# Recognition of a U-box domain by a nanobody

The target, from a U-box domain-containing protein of Emiliania huxleyi: ERPTEHICPISLQRMIEPVIAADGRTYERTAIQEWFFRGRLDSPCTREQMPHRELVPNHALRVLIRDWAQ

The starting nanobody (VHH): QVQLVETGGGLVQAGGSLRLSCAASGSISSIQSVGWFRQAPGKEREFVATITGIGGMKYYADSVKGRFTISRDNGKNMVYLQMHSLKPEDTAIYYCAARIPNRRGPPGYEIYWGQGTQVTVSS

In silico complex, binder last:
């Protein structure tokens, strides 16, 4: 069973491009970008407002997700 | 413990409509996201639609956009998939899945799956 950490909190799918948002949580890039595009800046996980929209690639997690042993 | 139960599957003619329901029960604190996946014979299970707990944002697979609508009722713990313009390629077992916070044990989330409901679209 794939770790829950590999699954996007928004899209409920395995992440291909995991990114870290200002709430400290990792999301699929396209899912959190859509969240911001629709005018939301609150955390999808906590409802607290995020201080910014910057997204940072989670390279370590991307490798773990890609290399997951079946 | 959380249970998800899908209902509303059945046989329908191409072009027809169906509404699937997913009832969540048990020790539920909140639902972070919930959605529908489907699996046709001989294929991998694929994403259909999700809706977020916070904000109610809806996400769809390209293959169903414009034909399927995911929603939640105001009573909570019920999620629906309204399907229109059904095609034979929509034939599959449809599964409900939800990401829900752990109540016990390490901080984090668990993903729960229903047992599925069959949708068959005949030509």
């Amino acid at each position: 069973e794939r770790p829950t950490e590999h699954i996007c909190p928004i899209s409920l799918q395995r992440m291909i491009e995991p990114v870290i948002a200002a709430d400290g949580r990792t999301y699929e890039r396209t899912a959190i970008q859509e969240w911001f595009f629709r005018g939301r800046l609150d955390s999808p996980c906590t409802r607290e407002q995020m201080p910014h929209r910057e997204l940072v690639p989670n390279h370590a997690l991307r490798v773990l997700i890609r290399d997951w042993a079946q | 413990q959380v249970q998800l139960v899908e209902t509303g599957g059945g046989l329908v003619q191409a072009g027809g409509s169906l509404r699937l329901s997913c009832a969540a029960s048990g020790s539920i604190s909140s639902i972070q996201s919930v959605g529908w996946f489907r699996q046709a014979p001989g294929k991998e299970r694929e994403f259909v639609a999700t809706i977020t707990g916070i904000g109610g944002m809806k996400y769809y697979a390209d293959s169903v956009k414009g034909r399927f609508t995911i929603s939640r009722d105001n009573g909570k713990n019920m999620v629906y998939l309204q399907m229109h313009s059904l095609k034979p390629e929509d034939t599959a077992i449809y599964y409900c899945a939800a990401r829900i916070p752990n109540r016990r044990g390490p901080p984090g989330y668990e993903i729960y799956w229903g047992q599925g409901t069959q949708v068959t679209v005949s030509s």

The site on the target comprises the loops Ile7–Gln13 and Asp42–Arg47, the loop residue Arg40, Arg25 on a strand, and the helical residues Thr4, Glu5, Ala31, Glu34, Trp35 and Arg38. Numbering is sequential along each chain. All mutations are in the nanobody, and each variant is compared with the best design so far, the reference. Structures and outcomes alike are computed predictions, unverified by measurement.

## 1. Tyr59Ile

Tyr59, in CDR2, packs against target Ile10 and Glu34 and hydrogen-bonds to the backbone of target Ala31. Introduced into the starting design, Tyr59Ile produces a predicted gain in binding and is carried forward. Isoleucine gives up those contacts and rests on target Ser11. A compact aliphatic group may fit more easily than the ring, though the contacts alone do not explain the gain.

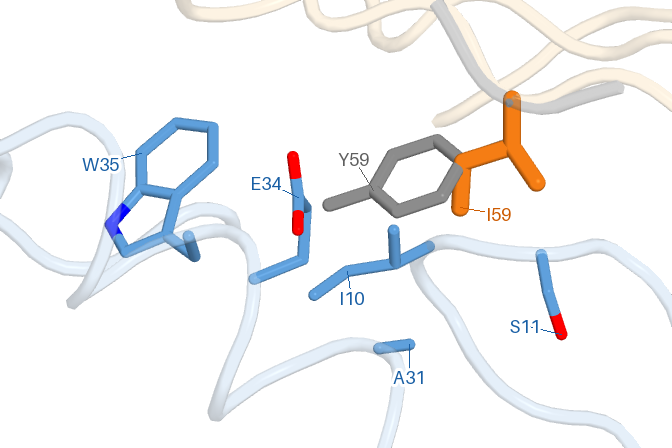
Tyr59Ile near target Ile10, Ser11, Ala31 and Glu34, with the old side chain gray, the new one orange and target residues blue. Here and below, any dashes link polar atoms that lie close in one sampled model; only those that persist from model to model count as bonds in the text.

## 2. Ile54Ala

Ile54, in CDR2, lies against target Trp35 and the stretch from Pro44 to Arg47. In simulations, the Ile54Ala variant binds far less favorably than the reference. No reliable complex emerges, probably because a methyl group cannot fill the hollow between the tryptophan and the loop.

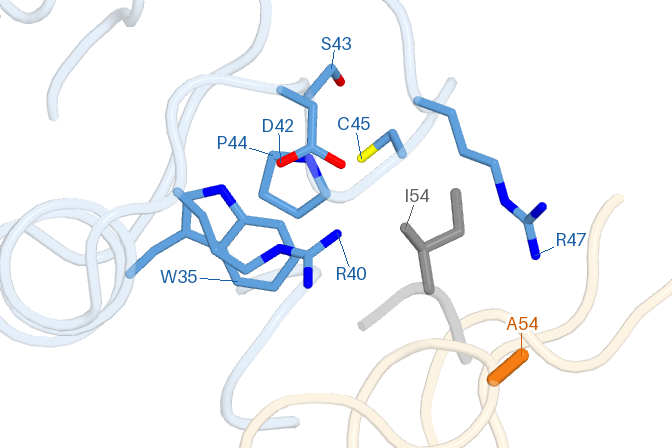
Ile54Ala, overlaid on the reference pose, with target Trp35, Pro44, Cys45 and Arg47.

## 3. Tyr109Phe

Tyr109, in CDR3, hydrogen-bonds through its own backbone to target Thr4. When Tyr109Phe is introduced, predicted binding holds steady, and tyrosine stays. Phenylalanine packs against target Thr4 in place of that bond, and the hydroxyl appears dispensable here.

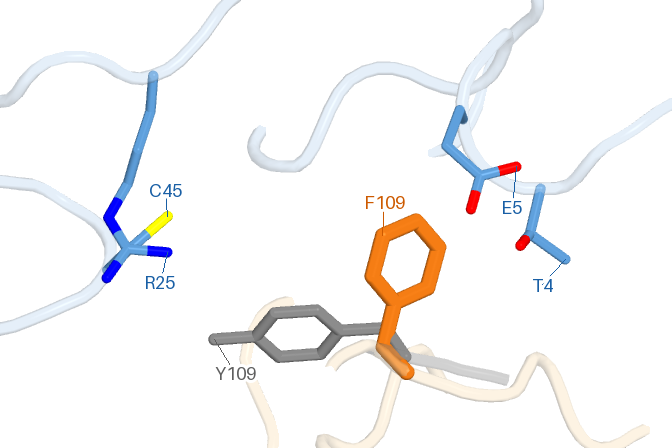
Tyr109Phe with target Thr4, Glu5, Arg25 and Cys45.

## 4. Thr50Leu

Thr50, in CDR2, sits against target Ser11 and Leu12. Introduced into the reference, Thr50Leu produces a large loss in predicted binding. The model cannot place the nanobody with confidence, which suggests that the longer leucine crowds a closely fitted loop.

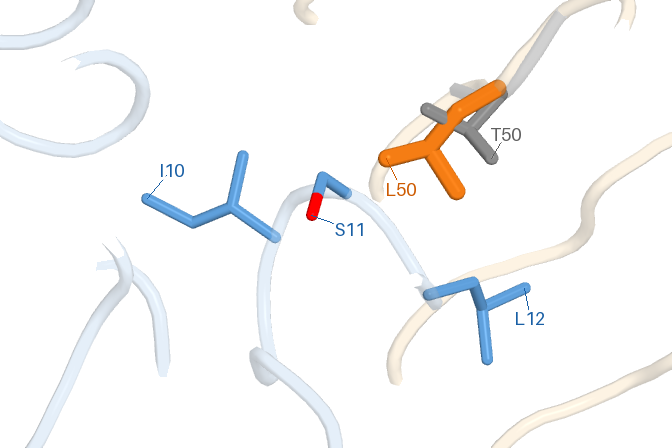
Thr50Leu, overlaid on the reference pose, with target Ile10, Ser11 and Leu12.

## 5. Ser33Arg

Ser33, in CDR1, hydrogen-bonds to the backbone of target Pro9 and touches target Leu12. In simulations, the Ser33Arg variant binds much less favorably than the reference, and its placement becomes uncertain. A small hydroxyl can reach a backbone group at close quarters, where a long, charged arginine probably has no room.

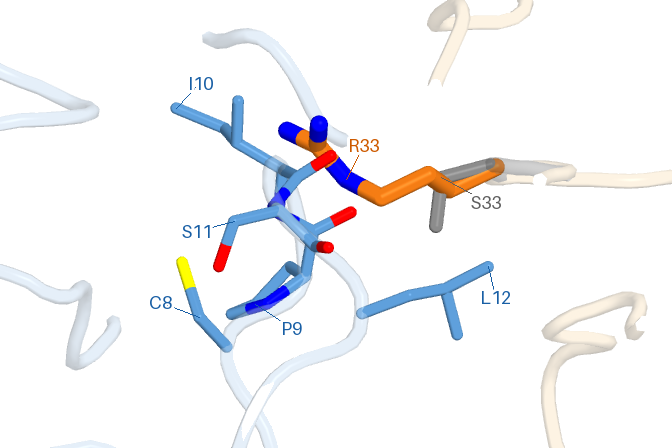
Ser33Arg, overlaid on the reference pose, with target Cys8 through Leu12.

## 6. Arg99Thr

Arg99, in CDR3, packs against target Pro9 and Leu12. When Arg99Thr is introduced, predicted binding declines, and arginine stays. Threonine retains only the Leu12 contact. Nanobody Ser33 gains a hydrogen bond to the target Ile10 backbone, and nanobody Tyr109 rearranges against target Thr4, but these shifts apparently fail to make up for leaving the proline.

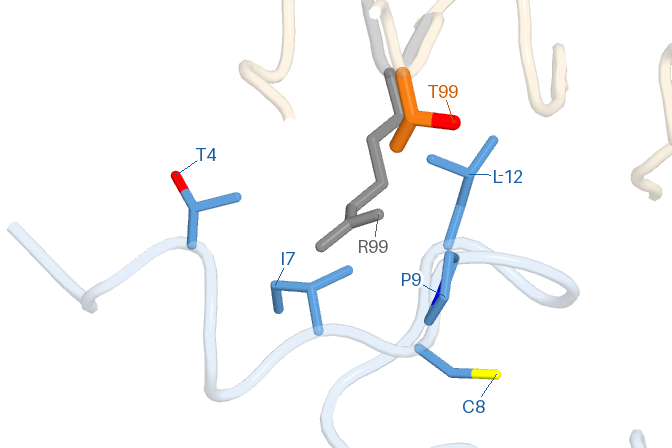
Arg99Thr with target Thr4, Ile7, Pro9 and Leu12.

## 7. Ile59Leu

Ile59, in CDR2, rests on target Ser11. Introduced into the reference, Ile59Leu produces essentially no net change in predicted binding, so isoleucine remains. Leucine makes the same contact. Nanobody Thr50 and Thr52 gain hydrogen bonds to the target backbone, while Ile54 and Met57 each lose some packing. The position seems indifferent to where the side chain branches.

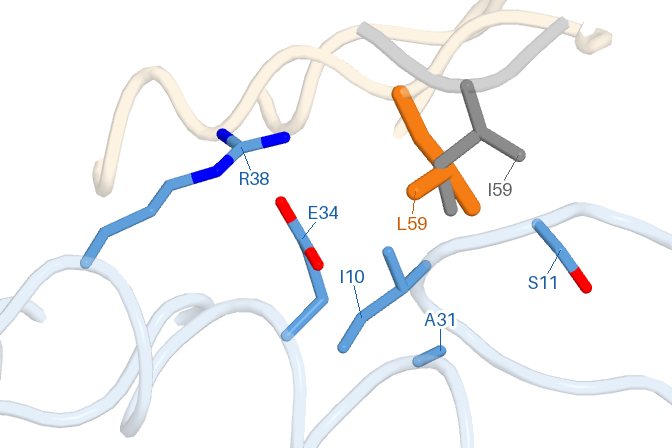
Ile59Leu with target Ile10, Ser11, Ala31 and Glu34.

## 8. Gly55Ser

Gly55, in CDR2, only grazes target Trp35 and Arg40. In simulations, the Gly55Ser variant binds far less favorably than the reference and has no well-defined pose. Glycine permits backbone angles that strain other residues, and the turn beside nanobody Ile54 may depend on them.

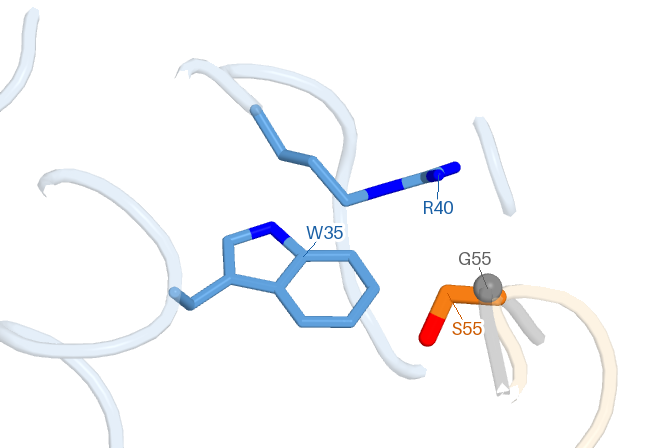
Gly55Ser, overlaid on the reference pose, with target Trp35 and Arg40.

## 9. Gly55Trp

The same glycine, at the edge of target Trp35 and Arg40, becomes a large aromatic residue. When Gly55Trp is introduced, predicted binding declines sharply, again without a reliable complex. Since small and large replacements both fare badly, any side chain probably distorts the turn or obstructs its approach.

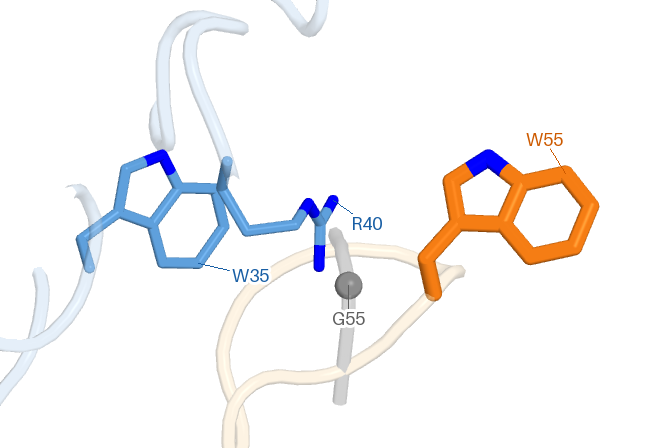
Gly55Trp with target Trp35 and Arg40.

## 10. Ala98Tyr

Ala98, at the base of CDR3, has marginal contact with target Leu12. Introduced into the reference, Ala98Tyr produces a predicted loss in binding and is set aside. The ring finds no lasting partner on the target. Its bulk may disturb the loop, although the contacts do not establish a cause.

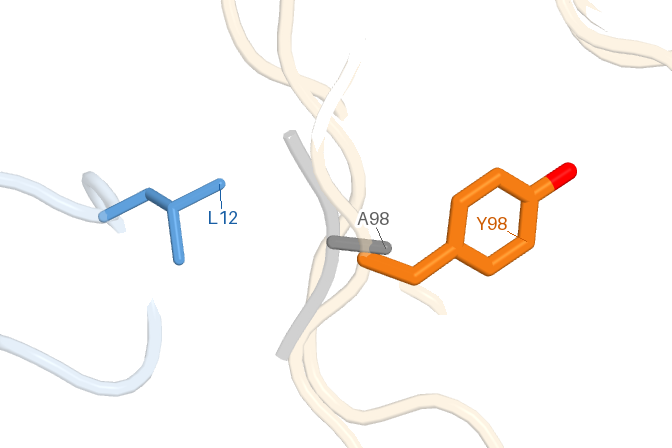
Ala98Tyr with target Leu12.

## 11. Met57Ile

Met57, in CDR2, lies across Glu34, Trp35 and Arg38 of the target helix. In simulations, the Met57Ile variant binds much less favorably than the reference, and no dependable pose is found. Both residues are hydrophobic, so shape is the likely issue: flexible methionine can follow a surface that the shorter, β-branched isoleucine cannot.

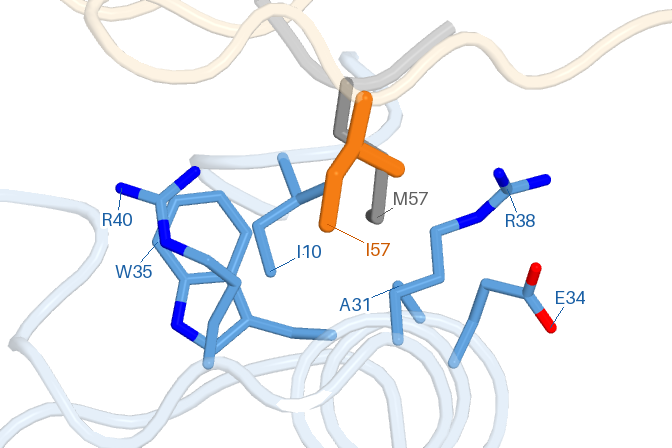
Met57Ile with target Glu34, Trp35 and Arg38.

## 12. Pro101Arg + Glu110Ala

In CDR3, Pro101 has no persistent target contact and Glu110 only brushes target Thr4. When Pro101Arg + Glu110Ala is introduced, predicted binding improves, and both mutations enter the reference.

Neither new residue adds a steady contact. Instead, nanobody Arg99 leaves target Leu12 and hydrogen-bonds to the backbone of target Thr4 and Ile7, while nanobody Tyr109 loses its bond to Thr4. Removing a proline and shifting the charge may let CDR3 settle differently, but neither mutation can be credited alone.

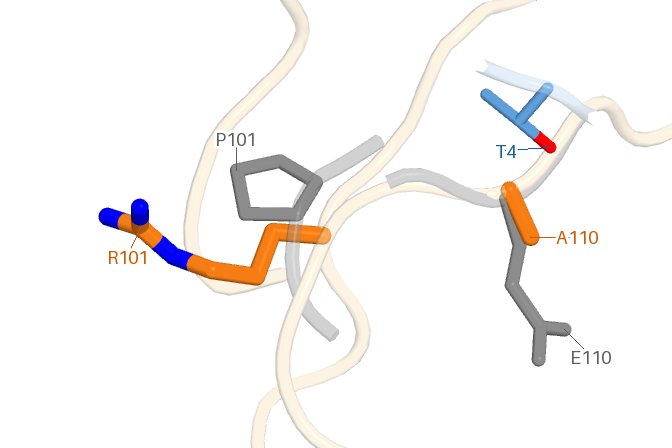
Pro101Arg + Glu110Ala with target Thr4.

## 13. Tyr109Phe

In the altered CDR3, Tyr109 only skims target Thr4. Introduced into this reference, Tyr109Phe produces no appreciable change in predicted binding, and tyrosine is kept. Phenylalanine makes equally light contact, while nanobody Ser33 picks up packing against target Leu12. Again the hydroxyl seems to contribute little.

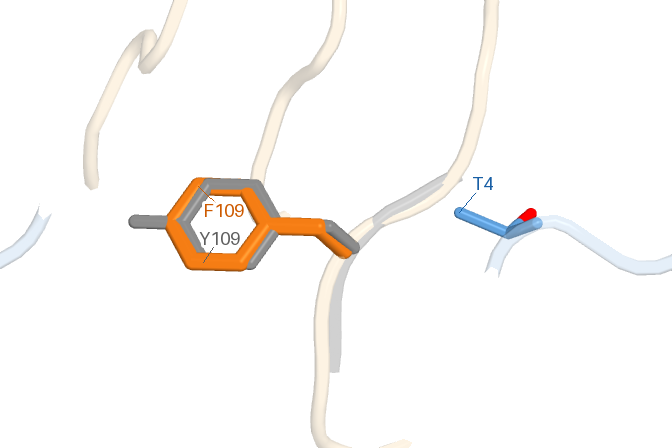
Tyr109Phe with target Thr4.

## 14. Gly35Ala

Gly35, at the end of CDR1, just reaches target Leu12. In simulations, the Gly35Ala variant binds far less favorably than the reference, leaving the arrangement of the chains unresolved. The absence of a side chain probably provides space for the target leucine, and even a methyl group may intrude.

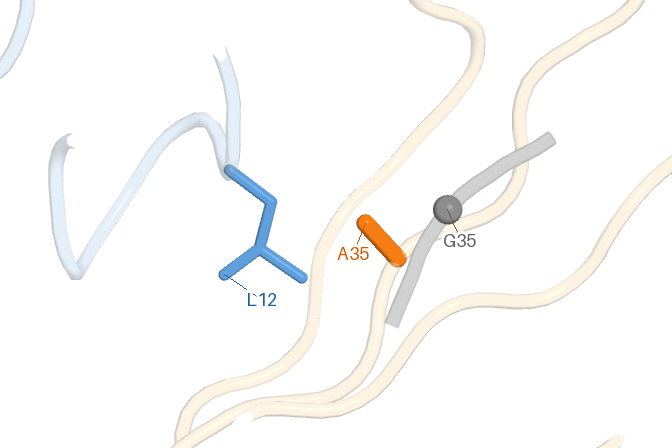
Gly35Ala with target Leu12.

## 15. Arg99Ser

Arg99, in CDR3, now hydrogen-bonds to the backbone of target Thr4 and Ile7 and packs against target Pro9. When Arg99Ser is introduced, predicted binding improves, and the variant becomes the reference.

Serine both touches target Pro9 and hydrogen-bonds to its backbone. Nanobody Ser33 moves its hydrogen bond from target Pro9 to Ile10, nanobody Gln32 gains contact with target Cys45, and nanobody Lys58 loses a backbone bond to target Arg38. Holding the proline may be what separates serine from threonine, although threonine was tried in a different CDR3 background.

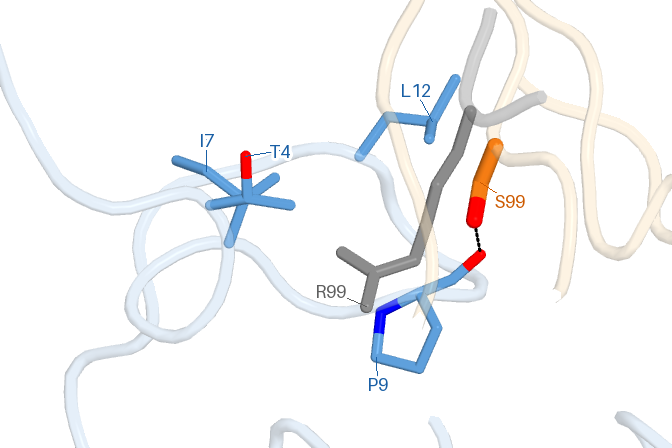
Arg99Ser with target Thr4, Ile7, Pro9 and Leu12.

## 16. Gln32Lys + Ala98Leu

Gln32, in CDR1, rests on target Cys45, and Ala98, in CDR3, lightly touches target Leu12. Introduced into the reference, Gln32Lys + Ala98Leu produces a large predicted loss in binding and is dropped. No credible pose remains. Added bulk at position 98 would fit the tyrosine result, but the new positive charge could also be responsible.

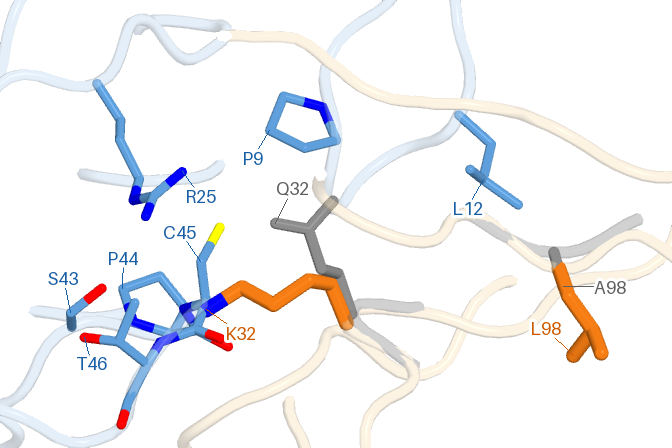
Gln32Lys + Ala98Leu, overlaid on the reference pose, with target Pro9, Leu12, Arg25 and Cys45.

## The final design

The best design is variant 15, which carries Tyr59Ile + Arg99Ser + Pro101Arg + Glu110Ala: QVQLVETGGGLVQAGGSLRLSCAASGSISSIQSVGWFRQAPGKEREFVATITGIGGMKIYADSVKGRFTISRDNGKNMVYLQMHSLKPEDTAIYYCAASIRNRRGPPGYAIYWGQGTQVTVSS

It is predicted to bind far better than the starting nanobody, with a confidently modelled interface. Here nanobody Arg101 touches target Thr46 and hydrogen-bonds to the target Cys45 backbone, despite lying near the like-charged target Arg25. Nanobody Tyr109 hydrogen-bonds to the backbone of target Thr4 and Ile7.

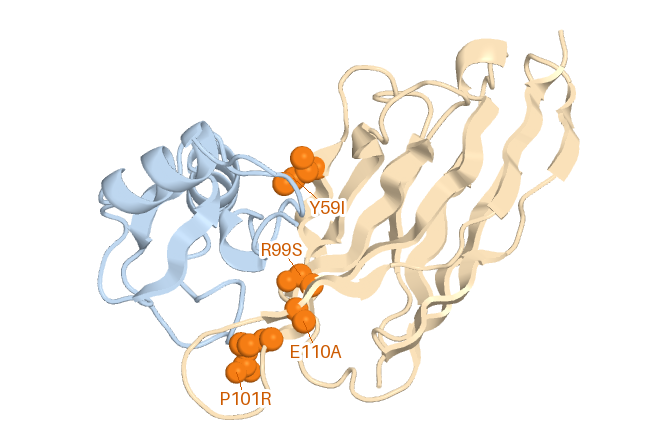
The final complex, with the target pale blue, the nanobody pale orange and the mutated side chains as orange spheres.

## What this target wants from a binder

The predictions favor small residues against the target's Pro9–Leu12 loop: Ser33 and Ser99 to hydrogen-bond to its backbone, Thr50 for close packing, and Gly35 to leave room. Nanobody Phe37, Phe47, Thr52 and Ile111 supply further packing around this loop but are untested.

Around target Trp35, the predictions favor substantial hydrophobic side chains of suitable shape, Ile54 and the flexible Met57, with glycine at 55. Position 59 accepts isoleucine or leucine in preference to tyrosine, and position 109 accepts tyrosine or phenylalanine. Arg101 and Ala110 are supported only as a pair.

The changes to avoid, by these predictions, are added bulk at nanobody positions 33, 50 and 98, a side chain at 35 or 55, truncation at 54 and β-branching at 57.